# Side chains at the interface of a minibinder and ribosomal protein uL11

The target is the archaeal large ribosomal subunit protein uL11.

Target sequence: MANKQTISSLVTGGEASSGPPLGPSLGPMGVNIMQVIDAINEKTKEFKGMKIPVTVTVDSDTKKWEIEVGIPSASALLLKEAGIQKGSGTSGTEWVGEVTVDSIAKVANVKLESSYATSLKSVAKQIVGTCGSLGIKIDGKTPKEFTTEMNEGKWDSKFT

Starting minibinder: SMNLSPAEKRRRTRALERMIAMLEARVRELRASGDGQSPATQAEIRRTRATIALDFLRILLLR

Predicted structure:
């Protein structure tokens, strides 16, 4: 515990570099920076084009290190599913993309298993809320309309 | 590569689904074990769930 240090960074999959923040943070820890960067790129190359959270843990005494790859944000996953580069600039009133109910369920499954949340439906409601912030509809419905249907139980078979 | 055929995407998806099912079964076994609340068992559950989440992400990216 006391002899381990961690660094967290958001990297584009396969494109980590020795620049800030990783290089300047890793250098003082006495590790081979390029070996760490190469390992990050190997573990994240399958996620090309996505911002991937990466955590590096270094043992201060042995200088051994480990890499943990995290899960992208709900926003990043939804933008990917909608096939758009960024969300609405005029939040809440402009619709710039659309996803399916199945896409919501998939994103919710990704986020549920990476957290301590106990309900897929609860996570899915959060994902639908993020669609609202991004300007993304779900199978032609606004996020508000879809949430109402979820609360009525209409979509329970998709989120159990 | 980014140019996987639809058949290759389907094969990889099915393999990931099988792995997820195995890992979900492992989590259930660990929770049901006699030492299921121990710190060591809980740490293994967390690692297994993290792997499941990554496999779901891999499926999502294949589609």
């Amino acid at each position: 515990m006391a002899n381990k240090q961690t660094i967290s960074s958001l990297v584009t999959g396969g494109e980590a570099s020795s620049g800030p923040p990783l290089g300047p943070s890793l250098g003082p820890m006495g590790v081979n920076i390029m070996q760490v960067i190469d390992a990050i790129n190997e573990k994240t190359k399958e996620f090309k084009g996505m911002k991937i959270p990466v955590t590096v843990t270094v043992d201060s005494d042995t200088k051994k290190w480990e890499i943990e790859v995290g899960i992208p944000s709900a926003s990043a996953l939804l933008l990917k599913e909608a096939g758009i580069q960024k969300g609405s600039g005029t939040s809440g009133t402009e619709w710039v993309g659309e996803v399916t109910v199945d896409s919501i369920a998939k994103v919710a499954n990704v986020k549920l298993e990476s957290s301590y949340a106990t309900s897929l439906k609860s996570v899915a409601k959060q994902i639908v809320g993020t669609c609202g912030s991004l300007g993304i509809k779900i199978d032609g419905k606004t996020p508000k309309e879809f949430t109402t249907e979820m609360n009525e139980g209409k979509w329970d078979s998709k989120f159990t | 590569s980014m140019n996987l055929s639809p058949a290759e995407k389907r094969r990889r998806t099915r393999a990931l689904e099988r792995m997820i099912a195995m890992l979900e079964a492992r989590v259930r076994e660990l929770r049901a074990s006699g030492d299921g609340q121990s710190p060591a068992t809980q740490a293994e559950i967390r690692r297994t769930r993290a792997t499941i989440a990554l496999d779901f992400l891999r499926i999502l990216l294949l589609r």

All structures and binding changes here are computed predictions, not laboratory measurements.

## The binder's C-terminal end

Near the end of helix 2, the substitution L61Q in the binder is predicted to weaken binding to the target. Leu61 rests against the target's Phe47, Met50 and Lys80, whereas the glutamine variant cannot be placed reliably. These neighbors offer a largely nonpolar surface, counting the stalk of the lysine, which probably suits a polar amide poorly.

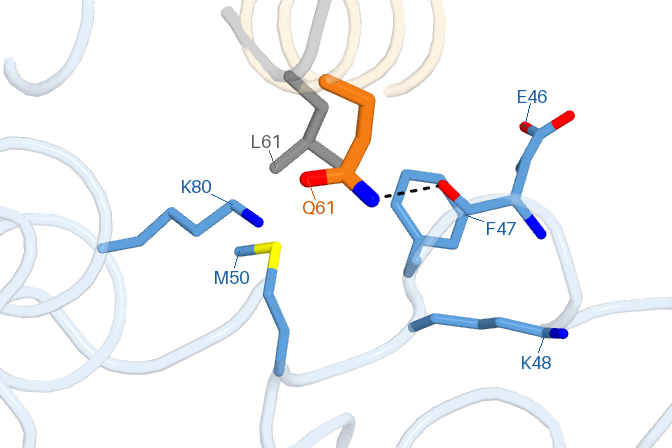
L61Q, with the old side chain in gray, the new one in orange, and target residues including Phe47, Met50 and Lys80 in blue. Here and below, any dashes link polar atoms that lie close in one sampled model; only those that persist from model to model count as bonds in the text.

Carrying L61M instead, the binder is expected to bind better than the starting design. Methionine meets the same target residues as leucine, so the contacts alone do not explain the gain, though its flexible, nonpolar chain may fit them more closely. This variant becomes the parent sequence, the best design so far and the basis for further substitutions.

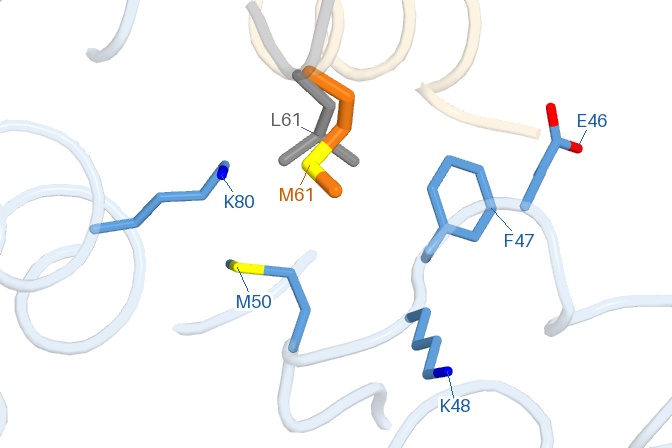
L61M beside the target's Phe47, Met50 and Lys80.

Owing to R63E, in the binder's terminal loop, the modelled complex strengthens greatly. Arg63 lies against the target's Lys106, bringing like charges together. Glutamate keeps that contact and forms a salt bridge, so the gain could reflect the lost repulsion, the new attraction or both. R63E joins L61M in the parent sequence.

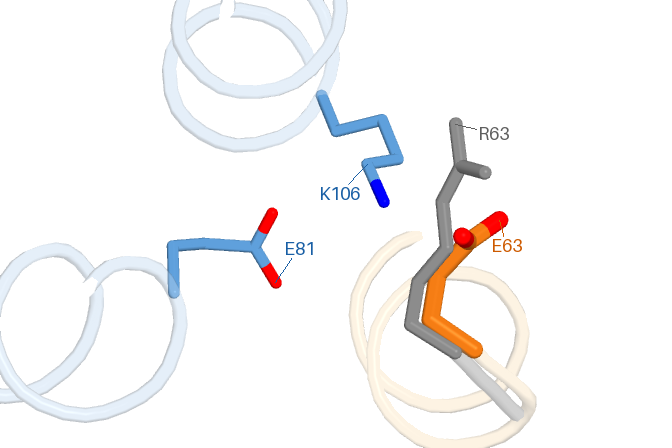
R63E with the target's Glu81 and Lys106.

## Helix 2 between the target's Glu113 and Glu46

Earlier in helix 2, R49N in the binder lowers predicted affinity. Arg49 forms a salt bridge with the target's Glu113 and a hydrogen bond to the backbone of Ser115. The shorter, neutral asparagine hydrogen-bonds to Glu113 but keeps neither of those interactions, and the binder's Ile52 also loses touch with Glu113. Reach and charge both appear useful here, and Arg49 stays.

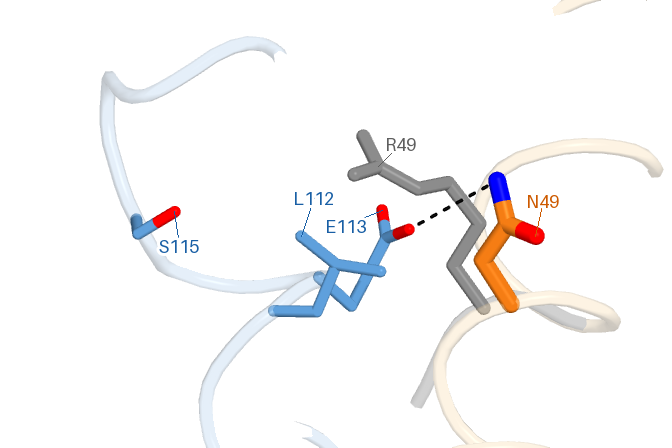
R49N near the target's Leu112, Glu113 and Ser115.

Carrying R58W and L60R in helix 2, the binder is predicted to bind far worse than the parent sequence. In the parent, Arg58 pairs with the target's Glu46 and leans on Phe47, while Leu60 nestles among the target's Leu77, Lys80, Glu81, Lys106 and Val107. The variant has no dependable binding position. Losing a salt bridge and placing a positive charge near lysines are both plausible costs, but their effects cannot be separated.

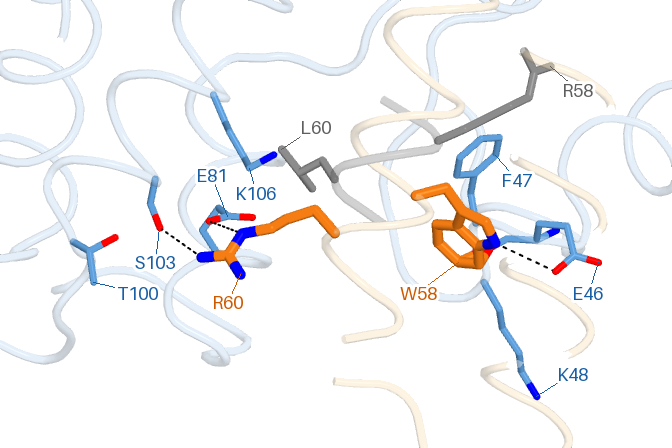
R58W and L60R, with target residues including Glu46, Phe47, Glu81 and Lys106.

With I52Y in helix 2 and E63Q at the terminus, the computed complex weakens sharply. The parent's Ile52 touches the target's Glu113, and its Glu63 pairs with the target's Lys106, but the variant's placement is too uncertain to assign contacts. Tyrosine adds bulk and glutamine removes a charge; this pair alone cannot show which matters. Neither is kept.

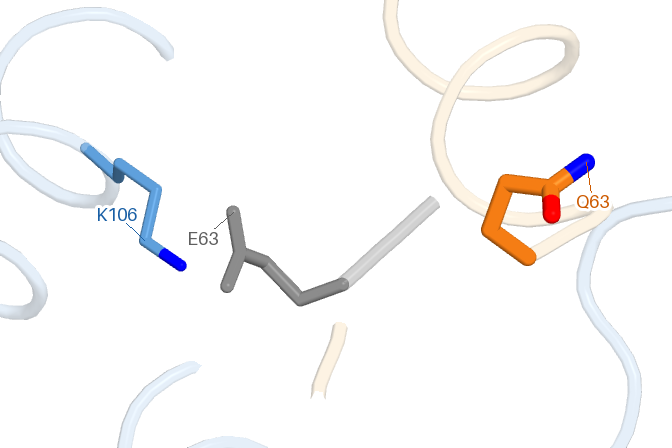
E63Q near the target's Lys106, with the variant laid onto the earlier design's pose.

On its own, R58I in the binder is predicted to weaken binding. Isoleucine still lies against the target's Glu46 and Phe47 but cannot form arginine's salt bridge. The binder's Arg12 pairs with Glu46 instead, apparently without making up the loss. This suggests that position 58 contributes charge as well as packing, and the parent keeps arginine.

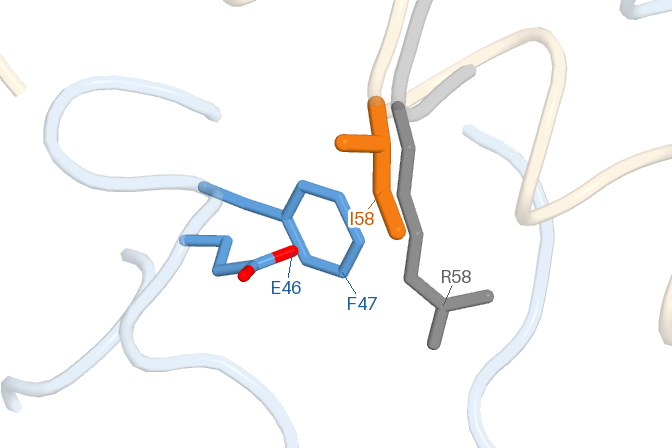
R58I beside the target's Glu46 and Phe47.

## The helix 2 face over the target's Val110 and its neighbors

Carrying L57R, the binder is expected to bind much less well than the parent sequence. Leu57 sits in a hydrophobic patch formed by the target's Phe47, Pro72 and Val110, and with arginine no convincing arrangement emerges. Burying a charge means stripping away its water, a cost this patch is unlikely to repay.

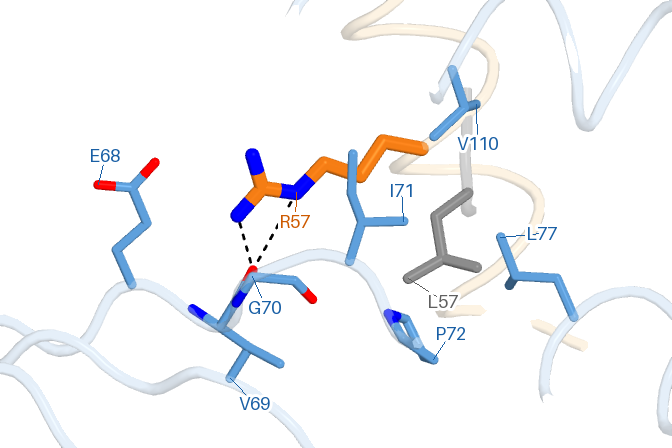
L57R among target residues including Ile71, Pro72, Leu77 and Val110.

Owing to R49M and F56Y together, the modelled complex weakens. Met49 still touches the target's Glu113, but arginine's salt bridge and its hydrogen bond to the target's Ser115 are gone. Tyr56 covers the target's Asn109 and Val110 as phenylalanine does. The resemblance to R49N points toward position 49, although a cost from the tyrosine hydroxyl cannot be excluded. Both substitutions are dropped.

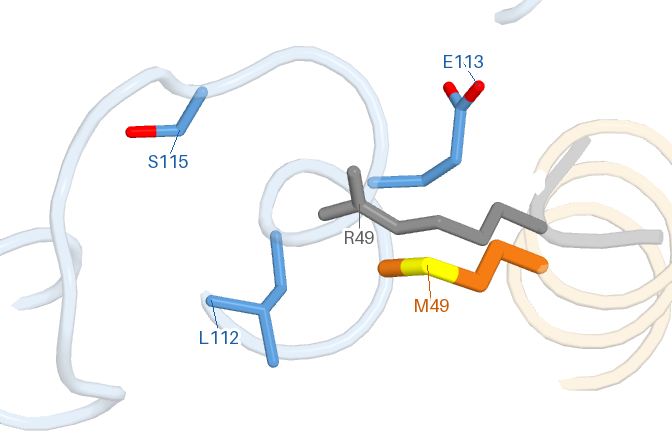
R49M with the target's Leu112, Glu113 and Ser115.

As a pair, I52R and L57N in the binder greatly reduce predicted affinity. The parent's Ile52 meets the target's Glu113 and its Leu57 occupies the hydrophobic patch, while the variant finds no trustworthy fit. A polar residue at position 57 would be a liability consistent with L57R, but Arg52 may contribute too.

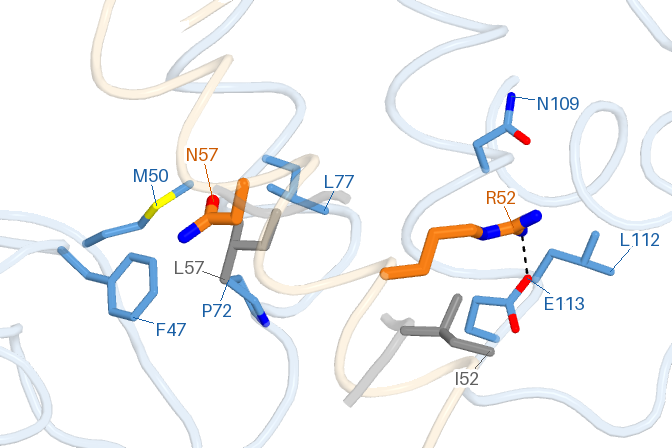
I52R and L57N, with target residues including Phe47, Pro72 and Glu113.

Carrying F56T, the binder is computed to bind far worse than the parent sequence. The Phe56 ring spans the target's Asn109 and Val110, whereas threonine reaches only Val110. The binder's Leu60 also loses contact with the target's Glu81 and Val107. A broad ring may therefore support neighboring contacts as well as its own, and threonine is also less favorable in a helix.

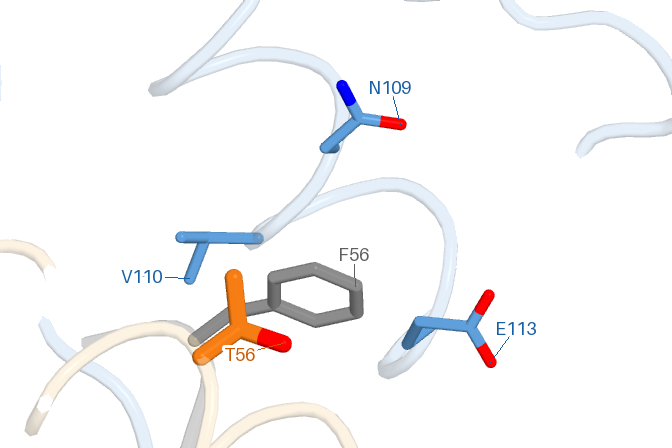
F56T beside the target's Asn109, Val110 and Glu113.

## Around the target's Phe47 and Lys106

Owing to L54M and L60I in helix 2, the predicted complex strengthens. Leu54 touches the target's Ile71, whereas Met54 meets its Phe47. Ile60 keeps leucine's contacts with the target's Lys80, Glu81, Lys106 and Val107 but gives up Leu77. Nearby, the binder's Ala53 trades the target's Ile71 for Val110, and the binder's Glu63 comes close to the like-charged target residue Glu81. The nonpolar face seems to settle differently, and neither substitution can take sole credit. Both enter the parent sequence.

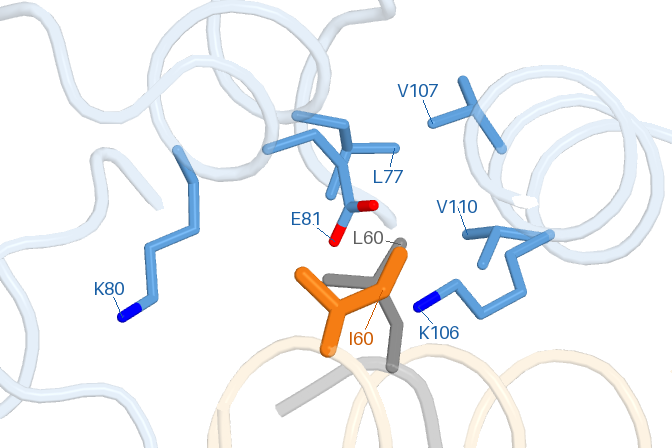
L60I among the target's Leu77, Lys80, Glu81, Lys106 and Val107.

Now made alone, E63Q in the binder leaves predicted binding about as it is. Glutamine only grazes the target's Lys80, Glu81 and Lys106, giving up both the attraction to Lys106 and the repulsion from Glu81, which may cancel. The result hints that R63E helps largely by removing arginine. It also casts suspicion on I52Y in the earlier pair, though the parent has since changed. Glu63 is retained.

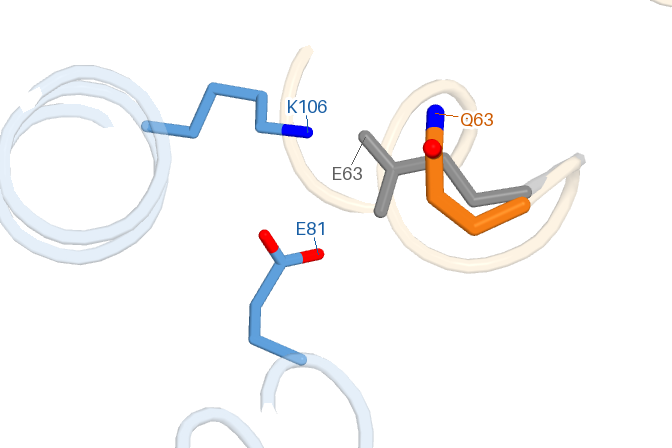
E63Q with the target's Glu81 and Lys106.

Carrying F56S and R58V, the binder is expected to bind far worse than the parent sequence. In this parent, Phe56 lies against the target's Lys106 and Asn109, which serine merely brushes. Val58 loses arginine's salt bridge to the target's Glu46 and makes no consistent contact. Both losses echo the single substitutions at these positions, so both probably contribute.

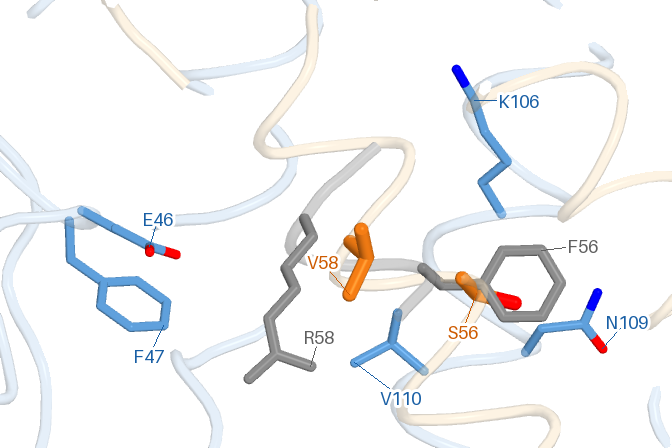
F56S and R58V near the target's Glu46, Phe47, Lys106, Asn109 and Val110.

Owing to M61W, the modelled complex weakens. Tryptophan keeps methionine's contacts with the target's Phe47, Met50 and Lys80, adds Lys48 and Gly49, and hydrogen-bonds to the backbone of Glu46. These contacts do not account for the decline, though the rigid ring may be harder to accommodate than a flexible chain. Met61 stays.

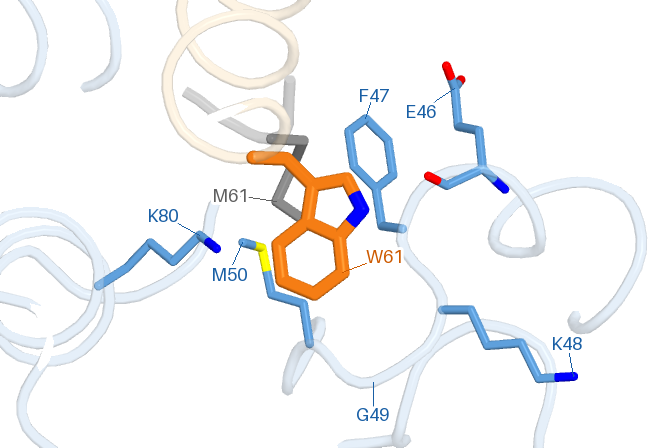
M61W beside target residues Glu46 through Met50 and Lys80.

## From the target's Glu113 across to Pro72

In helix 1, E24R in the binder is predicted to strengthen binding. Glu24 has no stable target contact in the parent, and in the starting design it lies near the like-charged target residue Glu113. Arginine forms a salt bridge with Glu113 and a hydrogen bond with the target's Asn109. The binder's Arg49 also gains hydrogen bonds to the target backbone at Ser115 and Ala117. Although some helix 2 packing is lost, the added polar interactions appear to outweigh it, and E24R is carried forward.

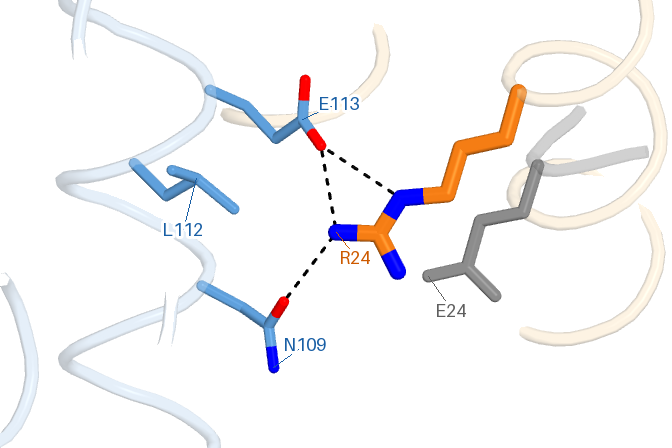
E24R with the target's Asn109, Leu112 and Glu113.

Carrying L57Y, the binder is computed to bind worse than the parent sequence. Tyrosine keeps leucine's contacts with the target's Phe47 and Pro72 and extends to the target's Met50, Ile52 and Leu77. Touching more residues need not mean fitting better: the ring may crowd the patch or carry its hydroxyl into nonpolar surroundings. Leu57 is kept.

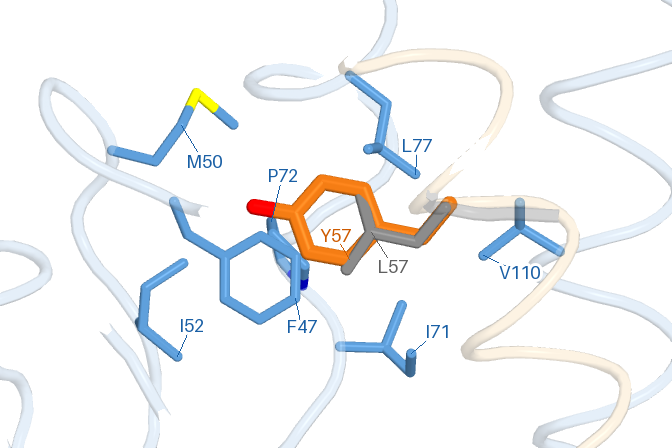
L57Y among target residues including Phe47, Met50, Ile52, Pro72 and Leu77.

Owing to A53R in helix 2, the predicted complex weakens. Ala53 fits against the target's Ile71, Glu113 and Ser114, whereas arginine meets Val110 instead. The binder's Arg24 loses its salt bridge to the target's Glu113, and the binder's Arg49 rearranges its contacts. A long, charged side chain here seems to disturb the surrounding network, so alanine remains.

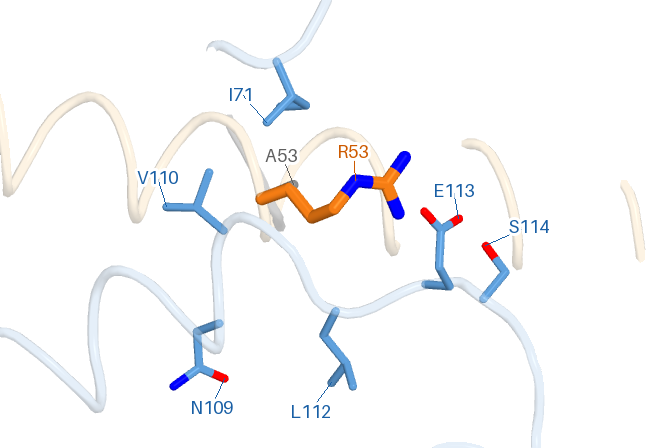
A53R with target residues including Ile71, Val110, Glu113 and Ser114.

## The interface as a whole

The best design carries E24R, L54M, L60I, L61M and R63E. It is predicted to bind far better than the starting design, with a confidently modelled interface.

Final sequence: SMNLSPAEKRRRTRALERMIAMLRARVRELRASGDGQSPATQAEIRRTRATIAMDFLRIIMLE

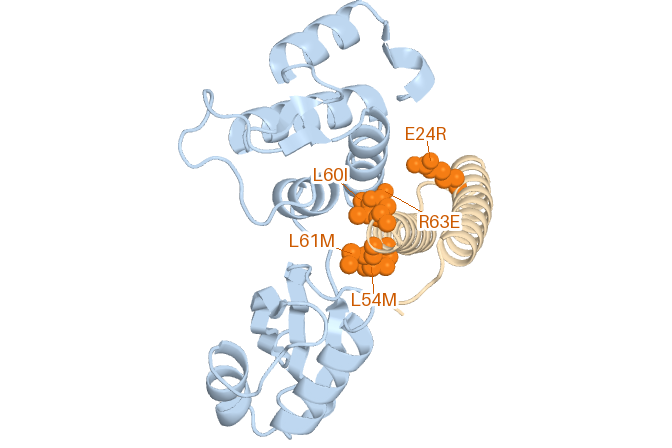
The whole final complex, with the target in pale blue, the binder in pale orange and the side chains that differ from the start as orange spheres.

The predictions favor a nonpolar face on binder helix 2. It places Leu57 on the target's Phe47 and Pro72, a flexible Met61 against the target's Phe47, Met50 and Lys80, and the Phe56 ring over the target's Asn109 and Val110. Binder residues Met54 and Ile60 are favored as a pair, alongside a small Ala53 and a retained Ile52, which is never varied alone.

Around that face, the predictions favor long, positive side chains opposite the target's glutamates: Arg24 and Arg49 for Glu113, and Arg58 for Glu46. Binder position 63, beside the target's Lys106, does about equally well with glutamate or glutamine. The predictions disfavor arginine at binder positions 53 and 63, polar or bulky aromatic residues at 57 and 61, a small residue at 56, and neutral replacements for the arginines at 49 and 58.